Mutating a minibinder against the Lj965 prophage protein

The target, Lj965 prophage protein: MVAIELTQAEADALIAMEKYRIDGRRYSFPYQGENLSIALHSVDKREHFLLDISRGRIDLRKGKYQNRARQVVVLVRLDFGGAPHRNPDDEEIPCPHLHVYREGYGHKWAVPVPTSHFTNVDDRWQMLEDFMRYCNITRPPLIERGLFT

The starting binder, a 93-residue minibinder: NNDDDDDDDDDDEDSEEVQRLEELLMELEKLGHKVQKSGDKKLLKKVKKAYRKYEKYYKKYGPKFKELMENSEEILNEMQKQIDKLEEELAAQ

In silico complex, binder last:
Amino acid sequence: MVAIELTQAEADALIAMEKYRIDGRRYSFPYQGENLSIALHSVDKREHFLLDISRGRIDLRKGKYQNRARQVVVLVRLDFGGAPHRNPDDEEIPCPHLHVYREGYGHKWAVPVPTSHFTNVDDRWQMLEDFMRYCNITRPPLIERGLFT
Amino acid sequence: NNDDDDDDDDDDEDSEEVQRLEELLMELEKLGHKVQKSGDKKLLKKVKKAYRKYEKYYKKYGPKFKELMENSEEILNEMQKQIDKLEEELAAQ
Repeated sequence: MVAIELTQAEADALIAMEKYRIDGRRYSFPYQGENLSIALHSVDKREHFLLDISRGRIDLRKGKYQNRARQVVVLVRLDFGGAPHRNPDDEEIPCPHLHVYREGYGHKWAVPVPTSHFTNVDDRWQMLEDFMRYCNITRPPLIERGLFT
Repeated sequence: NNDDDDDDDDDDEDSEEVQRLEELLMELEKLGHKVQKSGDKKLLKKVKKAYRKYEKYYKKYGPKFKELMENSEEILNEMQKQIDKLEEELAAQ
């Protein structure tokens, strides 16, 4: 599969771009081991995005939130409840960590979760709300919270 | 094929024990969600029963999931806490 490459300027613009749900459809937060991908679009509907929500199969704490552009390009990914990530420079970043697109590297670079944007890393629902704000999803999809979310 | 996600997910082992845990947990989560939406106190008893079944199986087979050993009590305590919170909310209505 040939990956789509973005310049850093393109990626930064897509990360910053305001994003809306496409309709009023309601979703349930994924059960353990499930994945959910929700379509979004830019205000002018010329760009298309996915919000991905995944949960680990065994550990209720493990999960991932991800924003992709153009069906395939991971712009931002938040990993939580899992193992540390090793960056291309061999620095180990503890979980939770945030991957941000970097030209030439895709989403291979991670940083510690910025406390300016993520107010409670122990609350996966709050992390989802903060992640959507971080990705500038200003009209977020309608997602119902589960018992063990 | 999803190459870019596989490196960060280390719970893809597909044993009979993993499948059984997933089945038990999925049943528990679905019942829990039904109680949250309906407020049906009778279903809460089913949630508690499903949790005890999951808890018993998890404690019996948890040692096979080495990276989860340190967190096993924490995981179960948090689940119990959420069930207790739900019970309190239903009693207040």

The site was mostly loops, including the target's Tyr31 and Gln32, the stretch from Arg57 to Lys62, and Gly146 to Phe148 near the end of the chain. All structures and binding changes here came from computer predictions, with nothing measured at the bench. Each candidate was compared with the parent, the best design up to that point. Mutated residues are always the binder's, and the partners they touch are the target's.

The first candidate changed glutamate 22 to serine in helix 1, where the glutamate lay against Arg57 and formed a salt bridge with it. Predicted affinity was higher, and this became the parent. Ser22 only grazed Arg57, while binder Met26 gained contact with Glu34. The salt bridge was evidently dispensable, and a smaller side chain may have let the helix settle better.

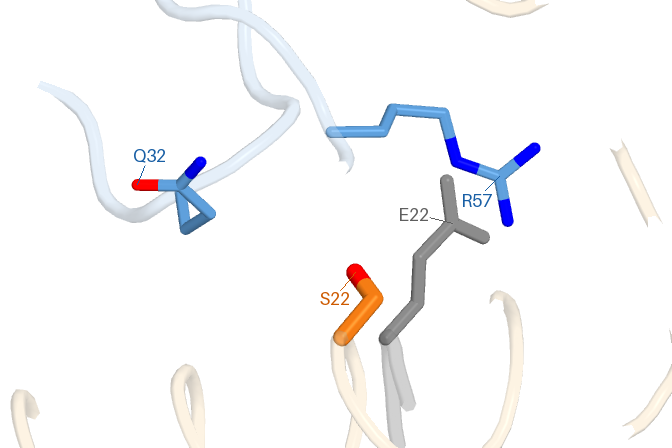
Glutamate 22 to serine near target Gln32 and Arg57, with the old side chain gray, the new one orange and target residues blue. The close-ups each come from a single predicted structure, whose polar contacts are dashed; the discussion ignores those that don't recur across predictions.

Next came asparagine 2 to aspartate, in the acidic N-terminal tail, where the asparagine had no lasting partner. Predicted affinity was essentially unchanged, so the parent stayed. The aspartate found no partner either.

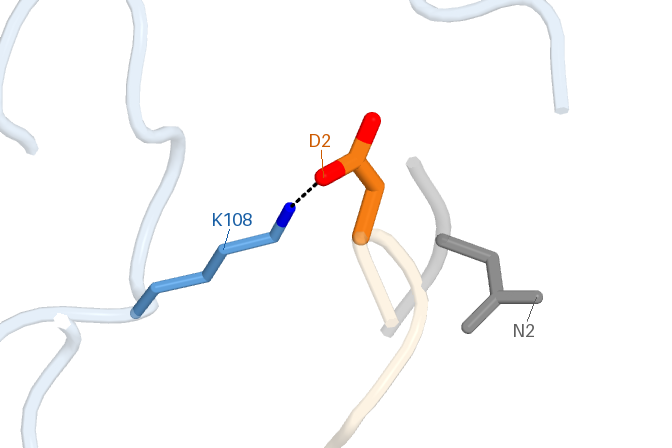
Asparagine 2 to aspartate, with target Lys108.

Aspartate 6 to glutamine was paired with leucine 68 to glycine. Both sat in loops, Asp6 hydrogen bonding to His107 and Leu68 resting on Ile58. The modelled interaction got weaker, and the pair was dropped. Neither replacement held a contact, and the binder shifted. Losing the leucine's hydrophobic cover could explain this, but so could losing the hydrogen bond.

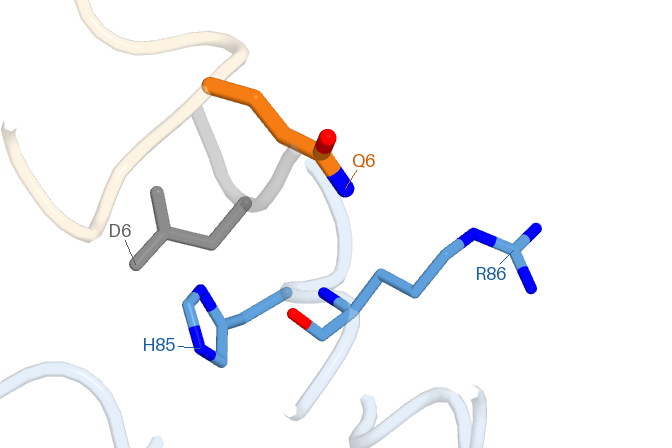
Aspartate 6 to glutamine with target His85 and Arg86, the old binder overlaid on the new pose.

In helix 1, valine 18 to alanine came with glutamate 29 to phenylalanine. Val18 touched Ile58. Glu29 lay against Tyr31, Gln32 and Phe148, hydrogen bonded to the Gln32 backbone and formed a salt bridge with Arg55. The predicted effect was negative, and neither was kept. Phe29 retained the packing and reached Leu60 but could make neither polar bond, while Ala18 hardly reached Ile58. Either loss might have been responsible.

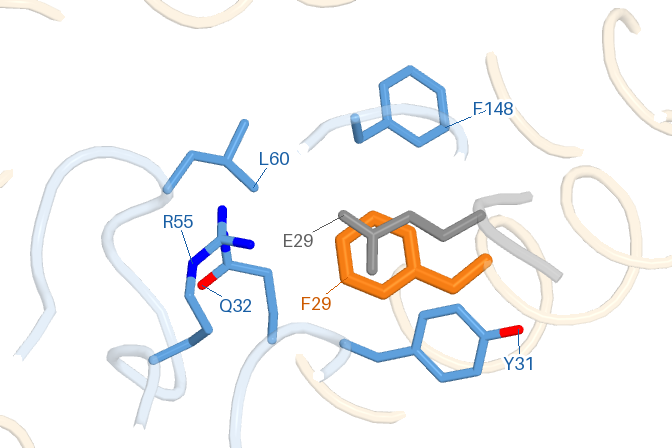
Glutamate 29 to phenylalanine among target Tyr31, Gln32, Arg55, Leu60 and Phe148.

Another candidate combined glutamine 36 to arginine, in helix 1, with glutamine 82 to leucine, in helix 3. Both glutamines touched Leu147, with Gln36 also bonding to its backbone and Gln82 reaching Phe148. Predicted affinity was lower, so the parent stood. Arg36 stayed against Leu147 without the hydrogen bond, Leu82 lost contact, and the binder moved. An added positive charge may have suited this arginine-rich target poorly.

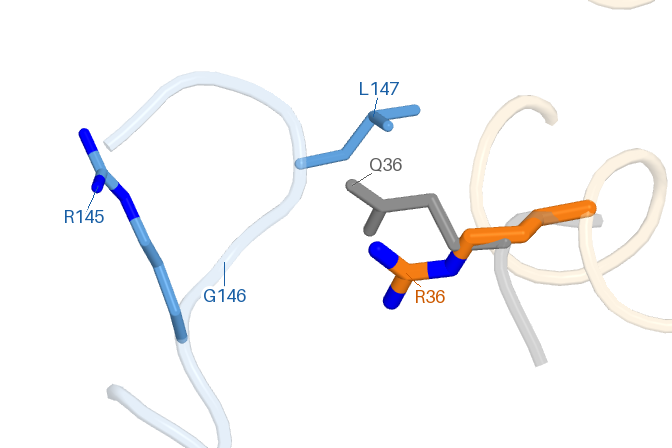
Glutamine 36 to arginine beside target Arg145, Gly146 and Leu147.

Glutamine 36 to aspartate was then tried with asparagine 1 to glutamine, at a tail position that only brushed Lys108. This weakened the modelled interaction and was discarded. Gln1 had no steady partner, and Asp36 scarcely reached Arg145 or Leu147. Aspartate was probably too short and polar to cover the leucine.

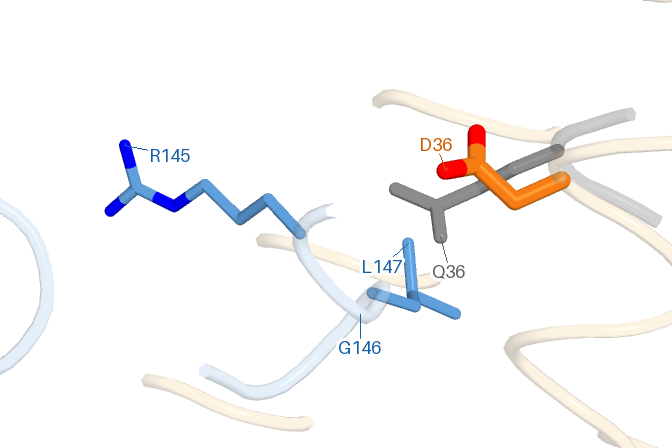
Glutamine 36 to aspartate beside target Arg145, Gly146 and Leu147.

Isoleucine 75 to phenylalanine altered a helix 3 residue resting on Leu60. The predicted effect was neutral, and isoleucine stayed. The ring touched both Leu60 and Arg61, but binder Glu74 lost its salt bridge to Arg61, perhaps cancelling any gain.

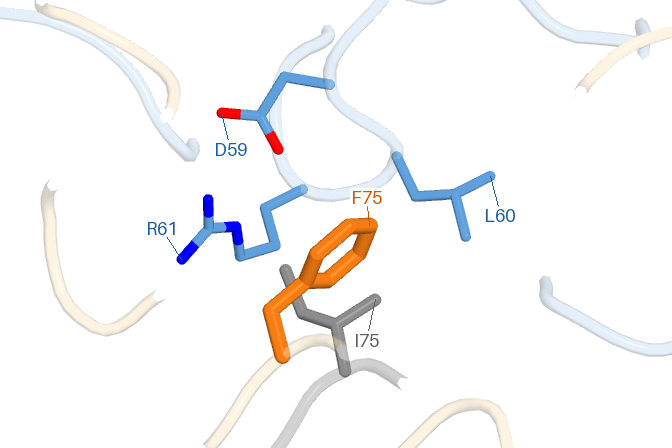
Isoleucine 75 to phenylalanine, with target Asp59, Leu60 and Arg61.

Tyrosine 54 to tryptophan changed a helix 2 residue with no stable target contact. Predicted affinity fell, and the mutation was set aside. Trp54 made no contact either, yet the binder shifted, losing salt bridges to Arg57 and Arg77. The larger ring may have disturbed the binder's own helix packing.

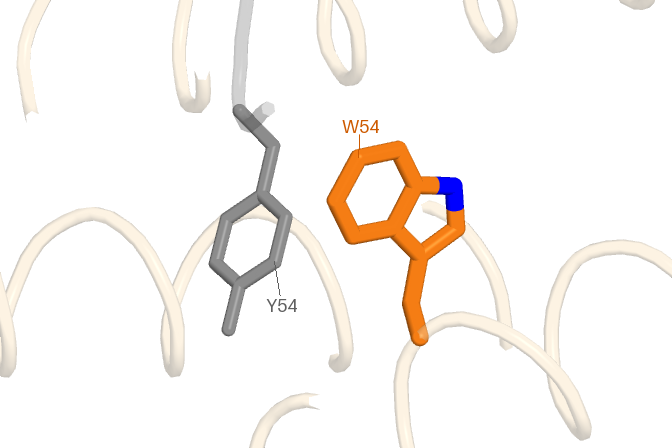
Tyrosine 54 to tryptophan, the old binder overlaid on the new pose, with no target residue near enough to draw.

Aspartate 9 to glutamate was combined with histidine 33 to asparagine. In the tail, Asp9 formed a salt bridge with Lys62, and in helix 1, His33 hydrogen bonded to Glu144. The modelled interaction got stronger, making this the new parent. Glu9 only skimmed Lys62, but Asn33 lay against Gly146 and bonded to the Leu147 backbone. A small amide suits exposed backbone, so Asn33 seemed the likelier contributor, though it was never tested alone.

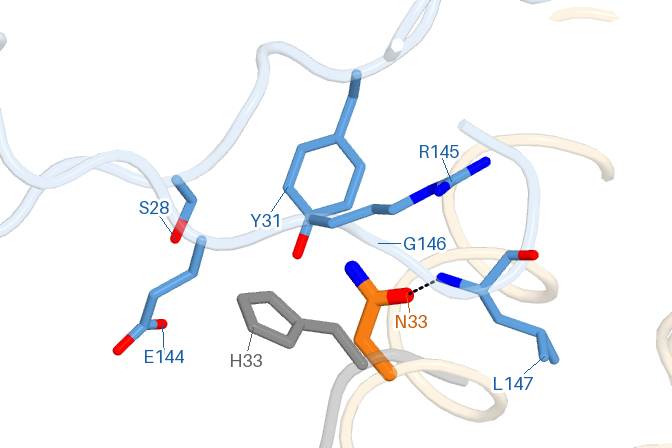
Histidine 33 to asparagine, with target Tyr31 and Glu144 through Leu147.

The following candidate carried asparagine 2 to aspartate, glutamine 36 to methionine and glutamine 82 to serine. Asn2 was still unpartnered, Gln36 bonded to and touched Leu147, and Gln82 touched Leu147 and Phe148. Predicted affinity rose, and all three were carried forward. Met36 lay across Gly146 and Leu147, Ser82 kept contact with Phe148, and Asp2 just reached His107. Methionine's flexible, nonpolar chain plausibly suited that loop, whose backbone Asn33 already held, but Ser82 could also have contributed.

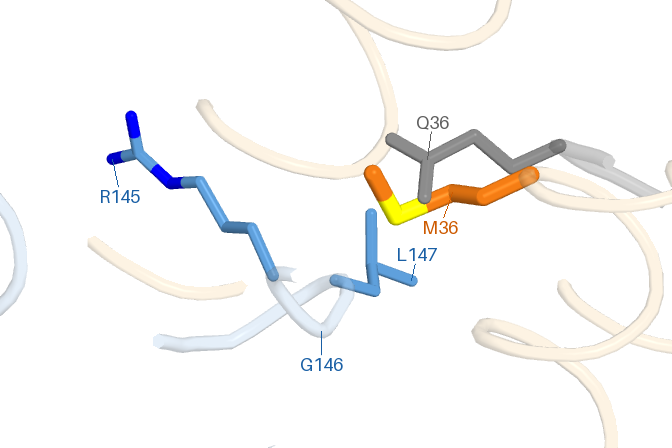
Glutamine 36 to methionine beside target Arg145, Gly146 and Leu147.

Then came aspartate 5 to glycine, methionine 26 to leucine and phenylalanine 65 to isoleucine. Met26, in helix 1, rested on Tyr31, while the two loop residues had no steady partners in this parent. The predicted effect was positive, and the trio entered the parent. Leu26 stayed on Tyr31, Gly5 grazed Arg77 and His107, and Ile65 grazed Ile58. Binder Ser22 and Glu67 gained packing on Arg57 and Ile58 respectively, suggesting a closer fit that no single mutation could claim.

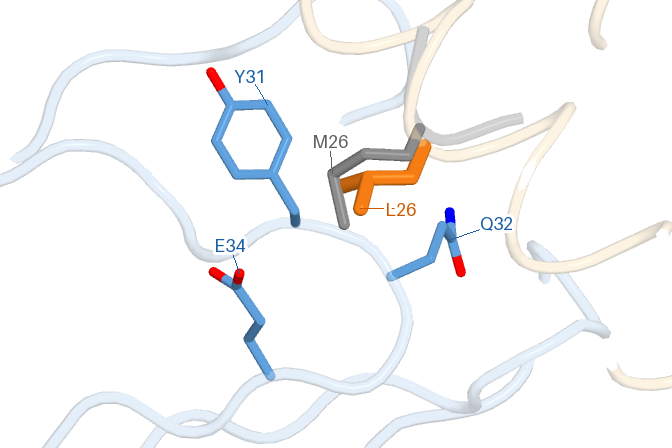
Methionine 26 to leucine, with target Tyr31, Gln32 and Glu34.

Aspartate 11 to alanine in the tail went with leucine 21 to valine and serine 38 to threonine in helix 1. Only Leu21 touched the target, lightly, at Ile58. Predicted affinity dropped, and the parent was retained. The replacements' own contacts were much the same and did not explain the result, although binder Ser22, Leu25 and Glu67 each lost packing.

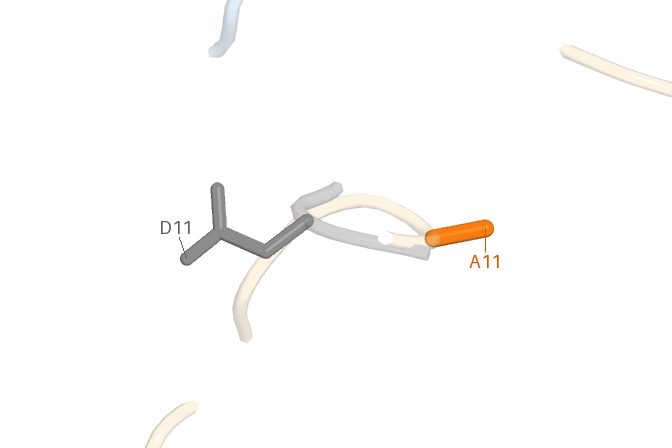
Aspartate 11 to alanine, with no target residue near enough to draw.

Glutamate 29 to aspartate was joined by glutamate 78 to aspartate and leucine 86 to tryptophan. Glu29 still bonded to Gln32 and Arg55, while in helix 3, Glu78 paired with Arg124 and Leu86 touched Leu147. The modelled interaction weakened, so none was kept. Asp78 and Trp86 preserved those contacts, but Asp29 touched only Tyr31, and binder Asn33 lost its backbone bond. Aspartate was probably too short at 29, though the other mutations may have mattered.

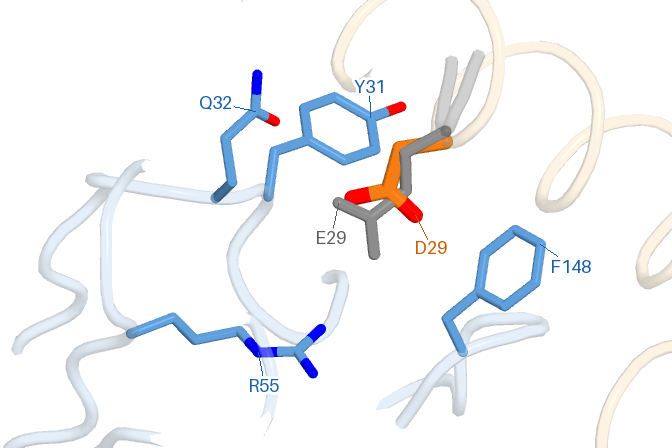
Glutamate 29 to aspartate, with target Tyr31, Gln32, Arg55 and Phe148.

Glutamate 29 to arginine, on its own, replaced that same partner of Gln32 and Arg55. The predicted effect was negative, and glutamate stayed. Arg29 touched Tyr31 and Phe148 and hydrogen bonded to Gln32, but it put a positive charge near Arg55, and the binder shifted. Trading attraction for repulsion was the likely cost.

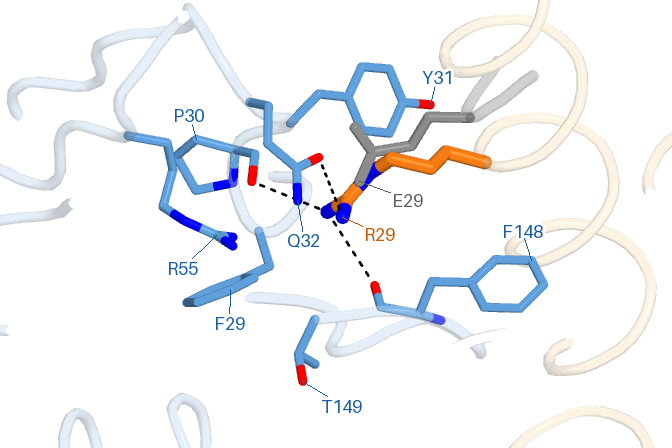
Glutamate 29 to arginine, with target Tyr31, Gln32, Arg55 and Phe148.

Asparagine 71 to methionine changed a loop residue in faint contact with Arg61. Predicted affinity was lower, leaving the parent in place. Met71 lay against Asp59, and binder Glu78 lost its salt bridge to Arg124. A nonpolar chain may have been a poor neighbour for that charged patch.

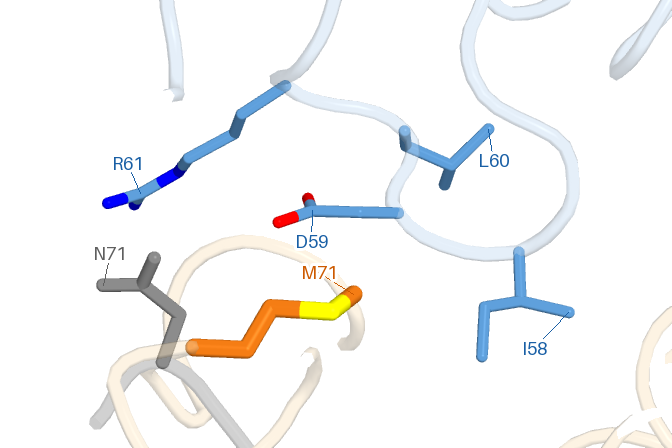
Asparagine 71 to methionine, with target Ile58 through Arg61.

Aspartate 6 to tyrosine was combined with glycine 32 to lysine in helix 1 and methionine 79 to leucine in helix 3. Asp6 brushed Arg77, Gly32 brushed Leu147, and Met79 rested on Leu60 and Phe148. The modelled interaction got far weaker, and the candidate was rejected. No reliable binding arrangement emerged, so the cause stayed uncertain. Lysine may have crowded Leu147, or branched leucine may have fitted less well than methionine.

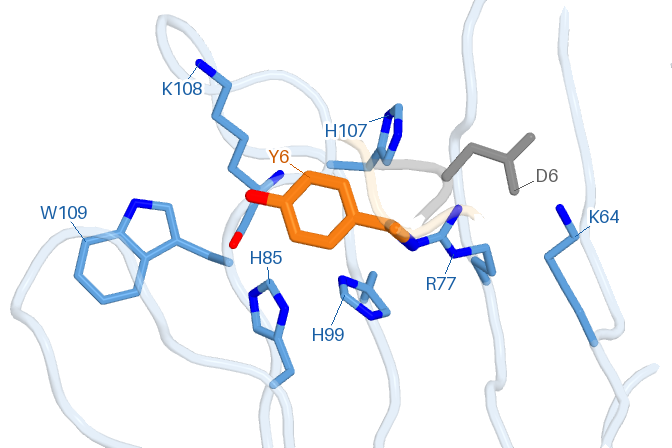
Aspartate 6 to tyrosine, with target residues including Lys64, Arg77, His85 and His107.

The best design overall was the parent that gained Gly5, Leu26 and Ile65, on top of Asp2, Glu9, Ser22, Asn33, Met36 and Ser82. Its predicted affinity was far higher than at the start, and its interface was modelled with confidence.

Its sequence: NDDDGDDDEDDDEDSEEVQRLSELLLELEKLGNKVMKSGDKKLLKKVKKAYRKYEKYYKKYGPKIKELMENSEEILNEMQKSIDKLEEELAAQ

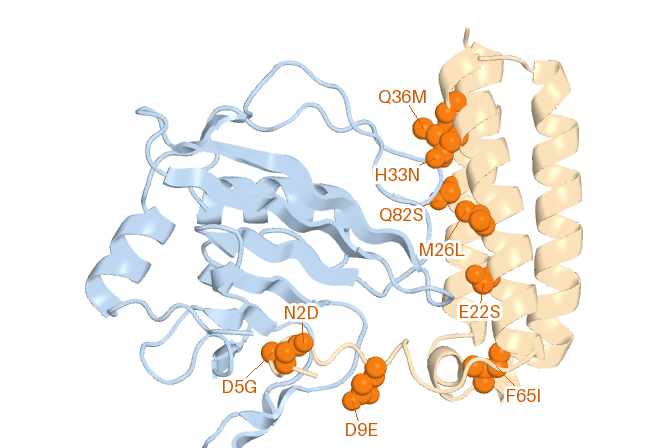
The final complex, with the target pale blue, the binder pale orange and side chains differing from the start as orange spheres.

For this target, the predictions favored nonpolar cover for the exposed loops: binder Leu25, Leu28, Met79 and Ile83 around Phe148, Met36 and Leu86 on Leu147, Val18 and Leu68 on Ile58, and Leu26 on Tyr31. Among the binder's polar residues, they favored glutamate at 29, with the length and charge to reach both Arg55 and the Gln32 backbone, and a small serine at 22. The best design also used Asn33 to bond to the Leu147 backbone, and Glu74 and Glu78 to pair with Arg61 and Arg124.

The predictions argued against arginine at binder position 29, methionine at 71 and tryptophan at 54. Charged residues at 36, lysine at 32 and shortened side chains at 18 or 68 also looked unfavorable, though those appeared only alongside other mutations.